# Fitting an antibody to a heavy-metal-associated domain

The surface we are looking at joins two helices, a neighbouring strand and the loops beside them, with acidic side chains next to hydrophobic ones. It belongs to a heavy-metal-associated domain-containing protein from Pelistega suis, and our binder, an antibody Fv, covered it with loops from both chains.

Here is the target: MKTVVFNVEGMTCGGCAKSVTRVLTELSGVQSAQVNHSERKAEVVFDETVVTEATLVEAIEDAGFEVIA

And here is the starting design: VH: QVQLVQSGAEVKKPGASVKVSCKASGYNFTNNMIHWVRQAPGQRLEWMGDIHLIAGATGYNQKFKGRVTITRDTSASTAYMELSSLRSEDTAVYYCARGTGKFLLSWGQGTLVTVSS VL: DIVMTQSPLSLPVTPGEPASISCRSRQSLVSSYGITYLAWYLQKPGQSPQLLIYKVSTRFSGVPDRFSGSGSGTDFTLKISRVEAEDVGVYYCFQGIQTPFTFGGGTKLEIK

A model of the two together, with the target as the first chain:
């Protein structure tokens, strides 16, 4: 298991945080996601043998938000 | 199937404005962007801007800065694109598309806007 | 703006034969996380565009497996293994790496 914290732009409300949480937790290999829209952070615990950081980033971007490196 | 239904064709004079609507139906947790793209006769597709249906945030092609306004009404599941100060070169089919922040996935039927003097 | 250049402009094909369309971007379409934001759209006569392939090689839902995409960085190819009559239309490549998002000039596929 690995933990990553993403900087996520574009989340303006709790609904945005729920959307990001859902797209992350629906991925196979993701154990948990803690998304804070006011801090612009998404903390993800995942199995790095099942899912990659690139896949996590893609899910956030698919929801319409941007991951800042 | 996600359906996007756009408002009908419009004929406008130069200097006027047009507002095209795009009503989304169907359910999708991940594809929360509405993009606007136009196509002048015989020309390539041209991205105009987008809106995030949940966040309300917009992005614009600078080519249209000051003339295009994209809005949404979340209670009606509808996005709008308004183009002001119309010119004859704005004659085009205007498409909305539902997608991700990076890709356009489902397209509306298009709205022909004709600008003639 | 990222310029997207397609070739050929026109592509007459006999049904059952393969077709290949090239797209070149003036800049890399690869993100810092290794995701490539390149898509292909088909606009059939009188219709709205439809997504065929995104992320270079991923077929969109319902797209037949005779369509395939390949390439890397700035140089991309759409292939149709056996052209069918319903494949006629204009094919556009597209970049989603940075705004404004841009399309190629199009390749008109025709039955000869």

However believable they seem, all the structures and binding effects here were computed, not measured. I use H: and L: for the binder's heavy and light chains, numbered sequentially along each; unprefixed residues are the target's. Every trial began from the running best, initially the starting design.

## 1. H:L53P

We began in CDR-H2, where H:Leu53 had no lasting contact with the target. Note that H:L53P was expected to leave the complex about as stable. Proline made no steady contact either, which probably explains the tolerance. Leucine stayed.

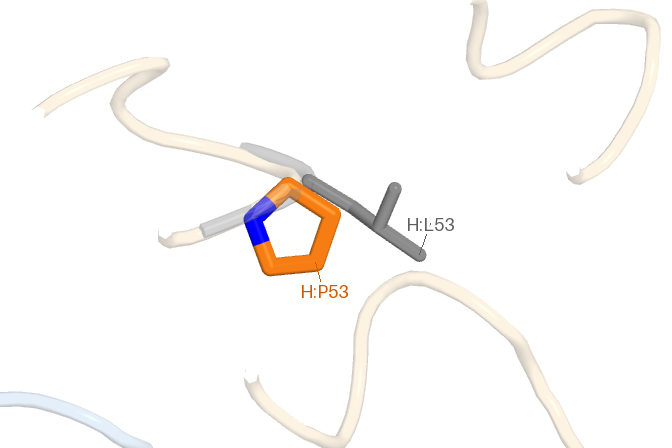
H:L53P, old side chain gray and new orange, with no target residue (blue in other close-ups) near enough to draw. Dashes in these pictures mark polar contacts in a single prediction; only those that persist from model to model count as bonds in the text.

## 2. H:T30W

In CDR-H1, H:Thr30 only grazed Val23, Asp62 and Ala63. H:T30W gave a binder predicted to be about as tight as the running best. Tryptophan lay against Arg22, Val23 and Glu26, but that extra contact apparently bought little, so we kept threonine.

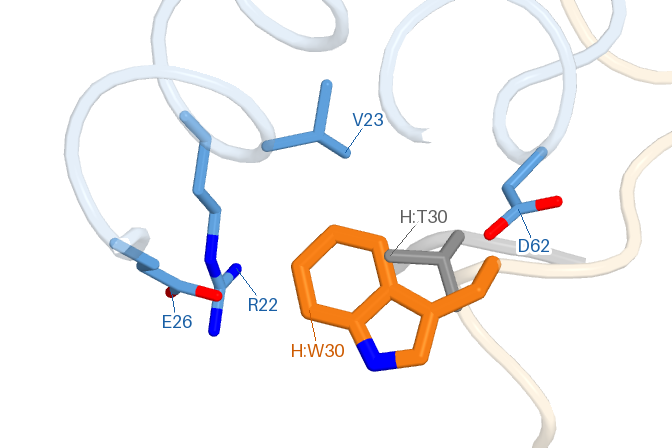
H:T30W with target Arg22, Val23, Glu26 and Asp62.

## 3. H:H52T

H:His52, in CDR-H2, hydrogen-bonded to the Ala63 backbone and rested on Gly64 and Phe65. If H:H52T were made, the prediction ran, binding would be compromised. The variant could not be placed reliably; perhaps threonine was too short to reach where the ring had. Histidine stayed.

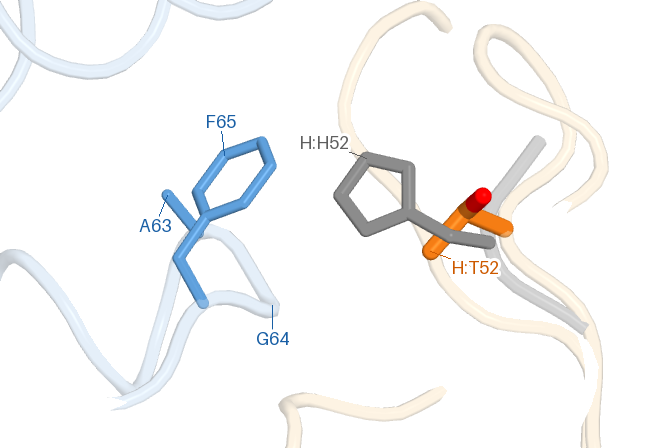
H:H52T laid onto the earlier design's pose, with target Ala63, Gly64 and Phe65.

## 4. H:A55I

Further along that loop, the backbone of H:Ala55 hydrogen-bonded to Thr12. With H:A55I, the binder was expected to bind less tightly, and we kept alanine. The new geometry was uncertain, though a bulky, branched side chain might crowd such a close backbone approach.

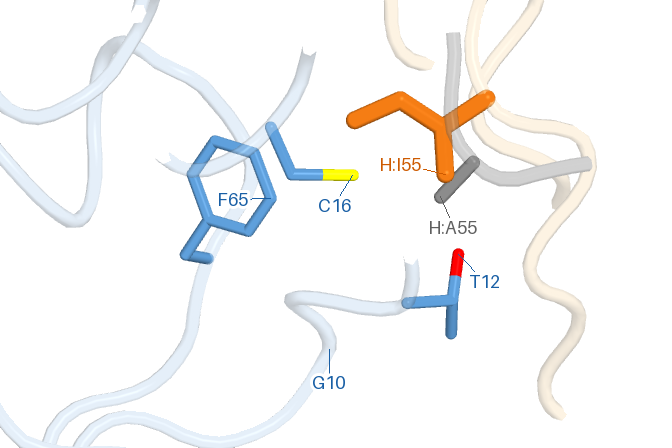
H:A55I with target Gly10, Thr12, Cys16 and Phe65.

## 5. H:T100V

In CDR-H3, H:Thr100 leaned on Asp62. For the H:T100V variant, predicted binding persisted roughly unchanged. The similarly shaped valine still met Asp62, suggesting that the hydroxyl was dispensable, although H:Gly101 lost its backbone hydrogen bond with Glu61. Threonine remained.

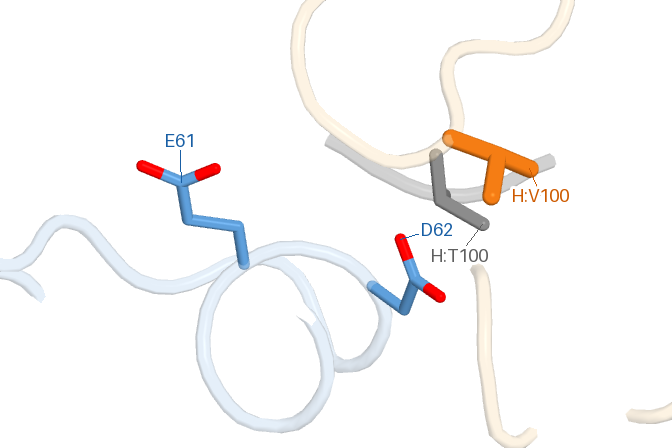
H:T100V with target Glu61 and Asp62.

## 6. L:Y33L

Over in CDR-L1, L:Tyr33 covered the hydrophobic Val57 and Val67. The replacement L:Y33L was expected to weaken the complex, so tyrosine stayed. No trustworthy pose emerged, but leucine, though hydrophobic, may have covered this patch less well than a broad ring.

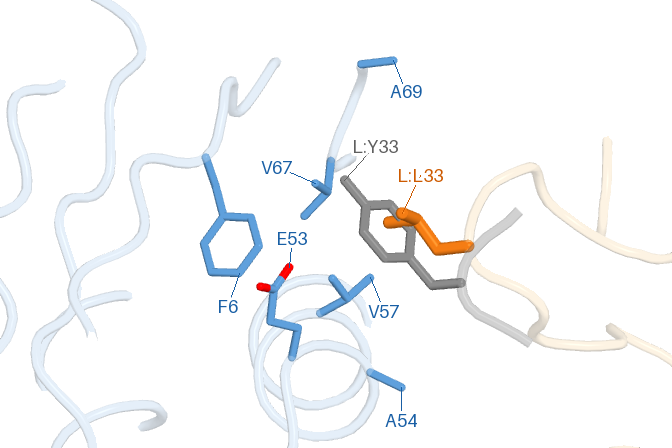
L:Y33L with target residues including Phe6, Val57 and Val67.

## 7. L:I35V

Nearby, L:Ile35 sat on a target helix at Ala54, Val57 and Glu58. Here L:I35V was evaluated, and the binder came out computationally looser than the running best. Its placement was doubtful, so I can only suggest that losing one carbon left the contact underfilled. We retained isoleucine.

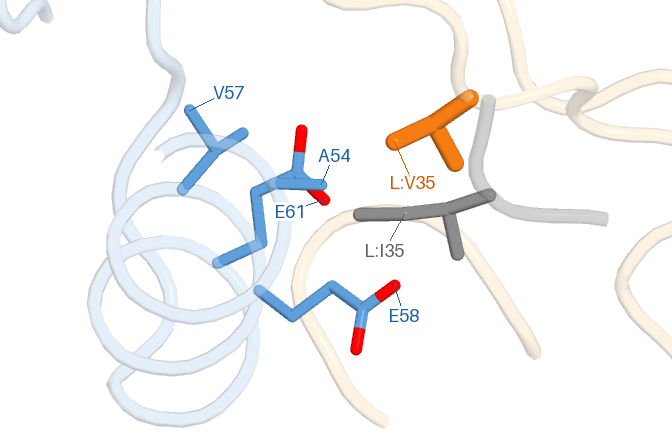
L:I35V with target Ala54, Val57, Glu58 and Glu61.

## 8. L:Y33S

We returned to L:Tyr33, on Val57 and Val67. If L:Y33S were made, predicted binding would be severely compromised. Again the pose was unresolved. Serine fared worse than leucine, consistent with a patch that rewards a large nonpolar surface, and tyrosine stayed.

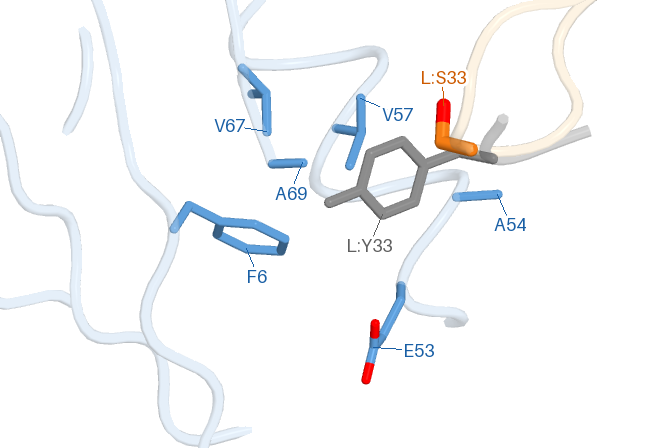
L:Y33S with target residues including Phe6, Val57 and Val67.

## 9. H:G101N

In CDR-H3, H:Gly101 shared a backbone-to-backbone hydrogen bond with Glu61. With H:G101N, the binder was expected to bind far more tightly. Asparagine kept that bond, nestled against Glu61, Gly64, Phe65 and Glu66, and hydrogen-bonded to the Gly64 backbone. It probably filled space that glycine had left empty, while its amide partnered exposed target backbone. This became the running best.

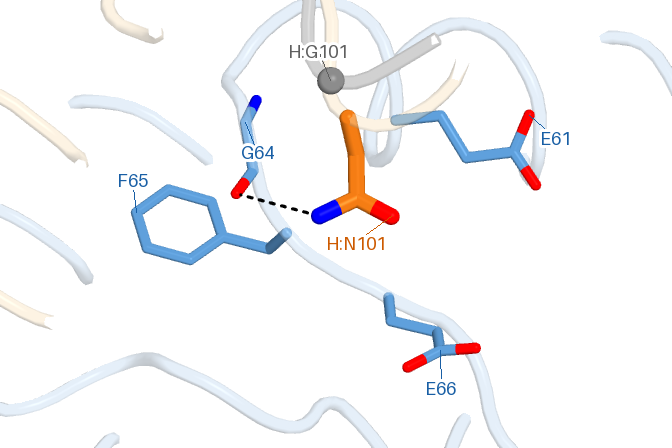
H:G101N with target Glu61, Gly64, Phe65 and Glu66.

## 10. H:A55E

H:Ala55 now touched Thr12 as well as bonding to it through the backbone. For the H:A55E variant, modelled binding deteriorated. Yet glutamate hydrogen-bonded to Thr12's backbone and side chain and reached Cys16 and Phe65, so the contacts alone did not explain the loss. Remembering isoleucine, I suspect limited room, perhaps with an added cost for burying charge. Alanine stayed.

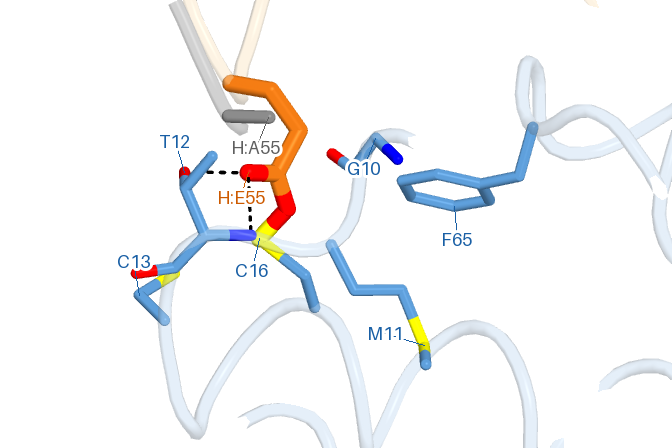
H:A55E with target residues including Thr12, Cys16 and Phe65.

## 11. L:S32G

L:Ser32, in CDR-L1, just brushed Ala69. Note that L:S32G was expected to leave the complex essentially unchanged. Glycine found no lasting partner, suggesting that this peripheral contact mattered little. We kept serine.

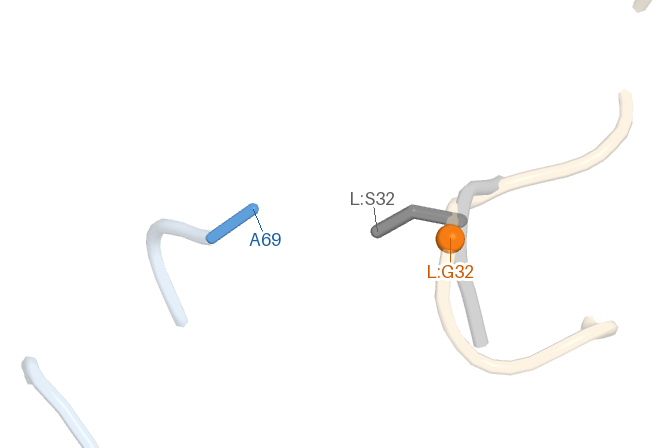
L:S32G with target Ala69.

## 12. L:Y37L

In the same loop, L:Tyr37 lay against Glu61 and hydrogen-bonded to it. L:Y37L gave a binder predicted to be far looser than the running best. Leucine held no steady contact. Elsewhere, H:Ile54 reached Cys16, while H:Asn101 exchanged its Gly64 hydrogen bond for bonds to the Phe65 backbone and Glu66, losing its packing against both. The likeliest cause of the drop was losing the ring and hydroxyl that held Glu61. Tyrosine remained.

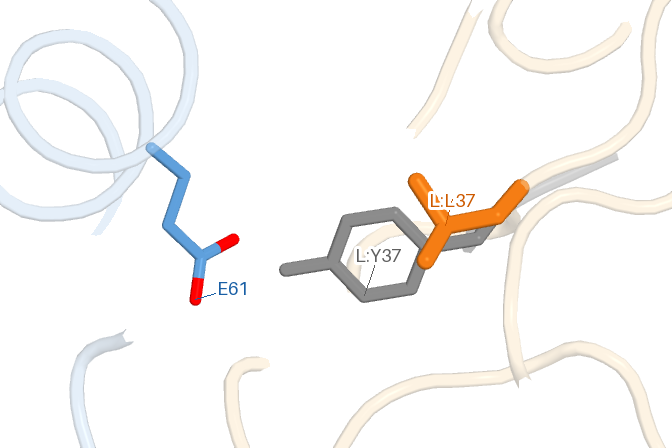
L:Y37L with target Glu61.

## 13. H:K102H

H:Lys102, in CDR-H3, rested on Glu61 and formed a salt bridge with Glu66. If H:K102H were made, computed binding would suffer greatly. Histidine still touched Glu61 and hydrogen-bonded to both glutamates, but, being mostly neutral, it probably could not replace lysine's charge. Other contacts shifted too: H:Phe29 gained a backbone hydrogen bond to Ser19, for instance, while H:Asn101 lost its bond to Gly64 and L:Tyr33 its contact with Phe6. We kept lysine.

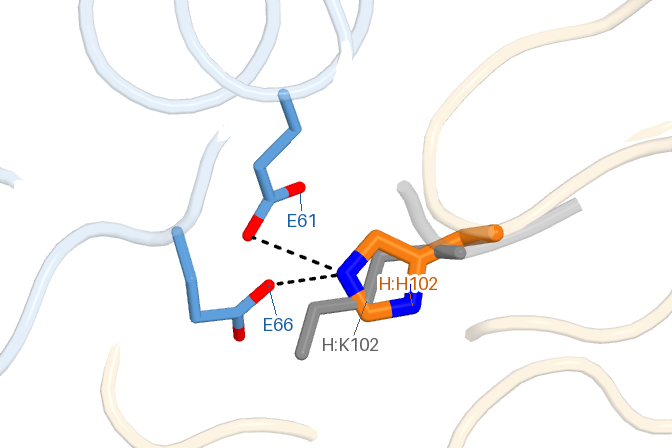
H:K102H with target Glu61 and Glu66.

## 14. H:M33K

In CDR-H1, H:Met33 lay over Gly64. With H:M33K, the binder was expected to bind more tightly. Lysine kept that contact, while H:Asn101 traded its Gly64 hydrogen bond and Glu66 packing for hydrogen bonds to the Phe65 backbone and Glu66. A similar shift had accompanied L:Y37L, so it was hardly a sufficient explanation. Positive charge may have suited the acidic surroundings, although no new salt bridge appeared. This became the running best.

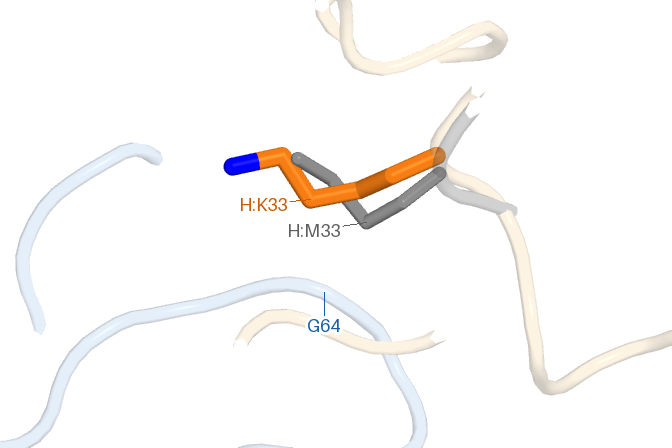
H:M33K with target Gly64.

## 15. H:I54L

H:Ile54, in CDR-H2, touched Gly15. For the H:I54L variant, predicted binding stayed about level. Leucine moved onto Cys16, while H:Phe29 let go of Arg22, and H:Thr30 and H:Asn31 of Asp62. Perhaps those contacts contributed little, or the new one compensated. Isoleucine stayed.

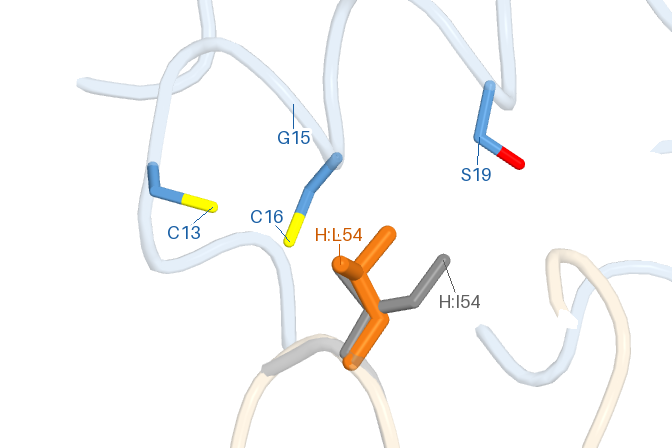
H:I54L with target Cys13, Gly15, Cys16 and Ser19.

## What this target wants

The best design carried H:G101N and H:M33K. It was predicted to bind far better than the start, with a confidently modelled interface.

Here is its sequence: VH: QVQLVQSGAEVKKPGASVKVSCKASGYNFTNNKIHWVRQAPGQRLEWMGDIHLIAGATGYNQKFKGRVTITRDTSASTAYMELSSLRSEDTAVYYCARGTNKFLLSWGQGTLVTVSS VL: DIVMTQSPLSLPVTPGEPASISCRSRQSLVSSYGITYLAWYLQKPGQSPQLLIYKVSTRFSGVPDRFSGSGSGTDFTLKISRVEAEDVGVYYCFQGIQTPFTFGGGTKLEIK

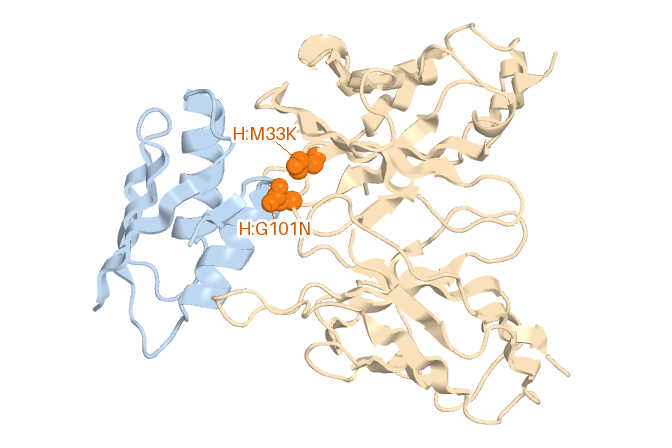
The final complex, target pale blue and binder pale orange, with the H:M33K and H:G101N side chains as orange spheres.

So what did the predictions favor? At the centre, they favored polar partners for the stretch from Glu61 to Glu66: an amide at H:Asn101 and a ring at H:His52 to bond with target backbone, an aromatic hydroxyl at L:Tyr37 for Glu61, and a positive charge at H:Lys102 for Glu66. They also preferred H:Lys33 to methionine over Gly64.

On the flanks, they favored the broad ring of L:Tyr33 over Phe6, Val57 and Val67, the full bulk of L:Ile35 against the helix, and the small H:Ala55 beside Thr12. The replacements tried at H:Thr30, H:Leu53, H:Ile54, H:Thr100 and L:Ser32 made little difference.

The predictions argued against shrinking H:His52, L:Tyr33, L:Ile35 or L:Tyr37, enlarging H:Ala55, or trading the H:Lys102 salt bridge for hydrogen bonds, even when a replacement offered new contacts.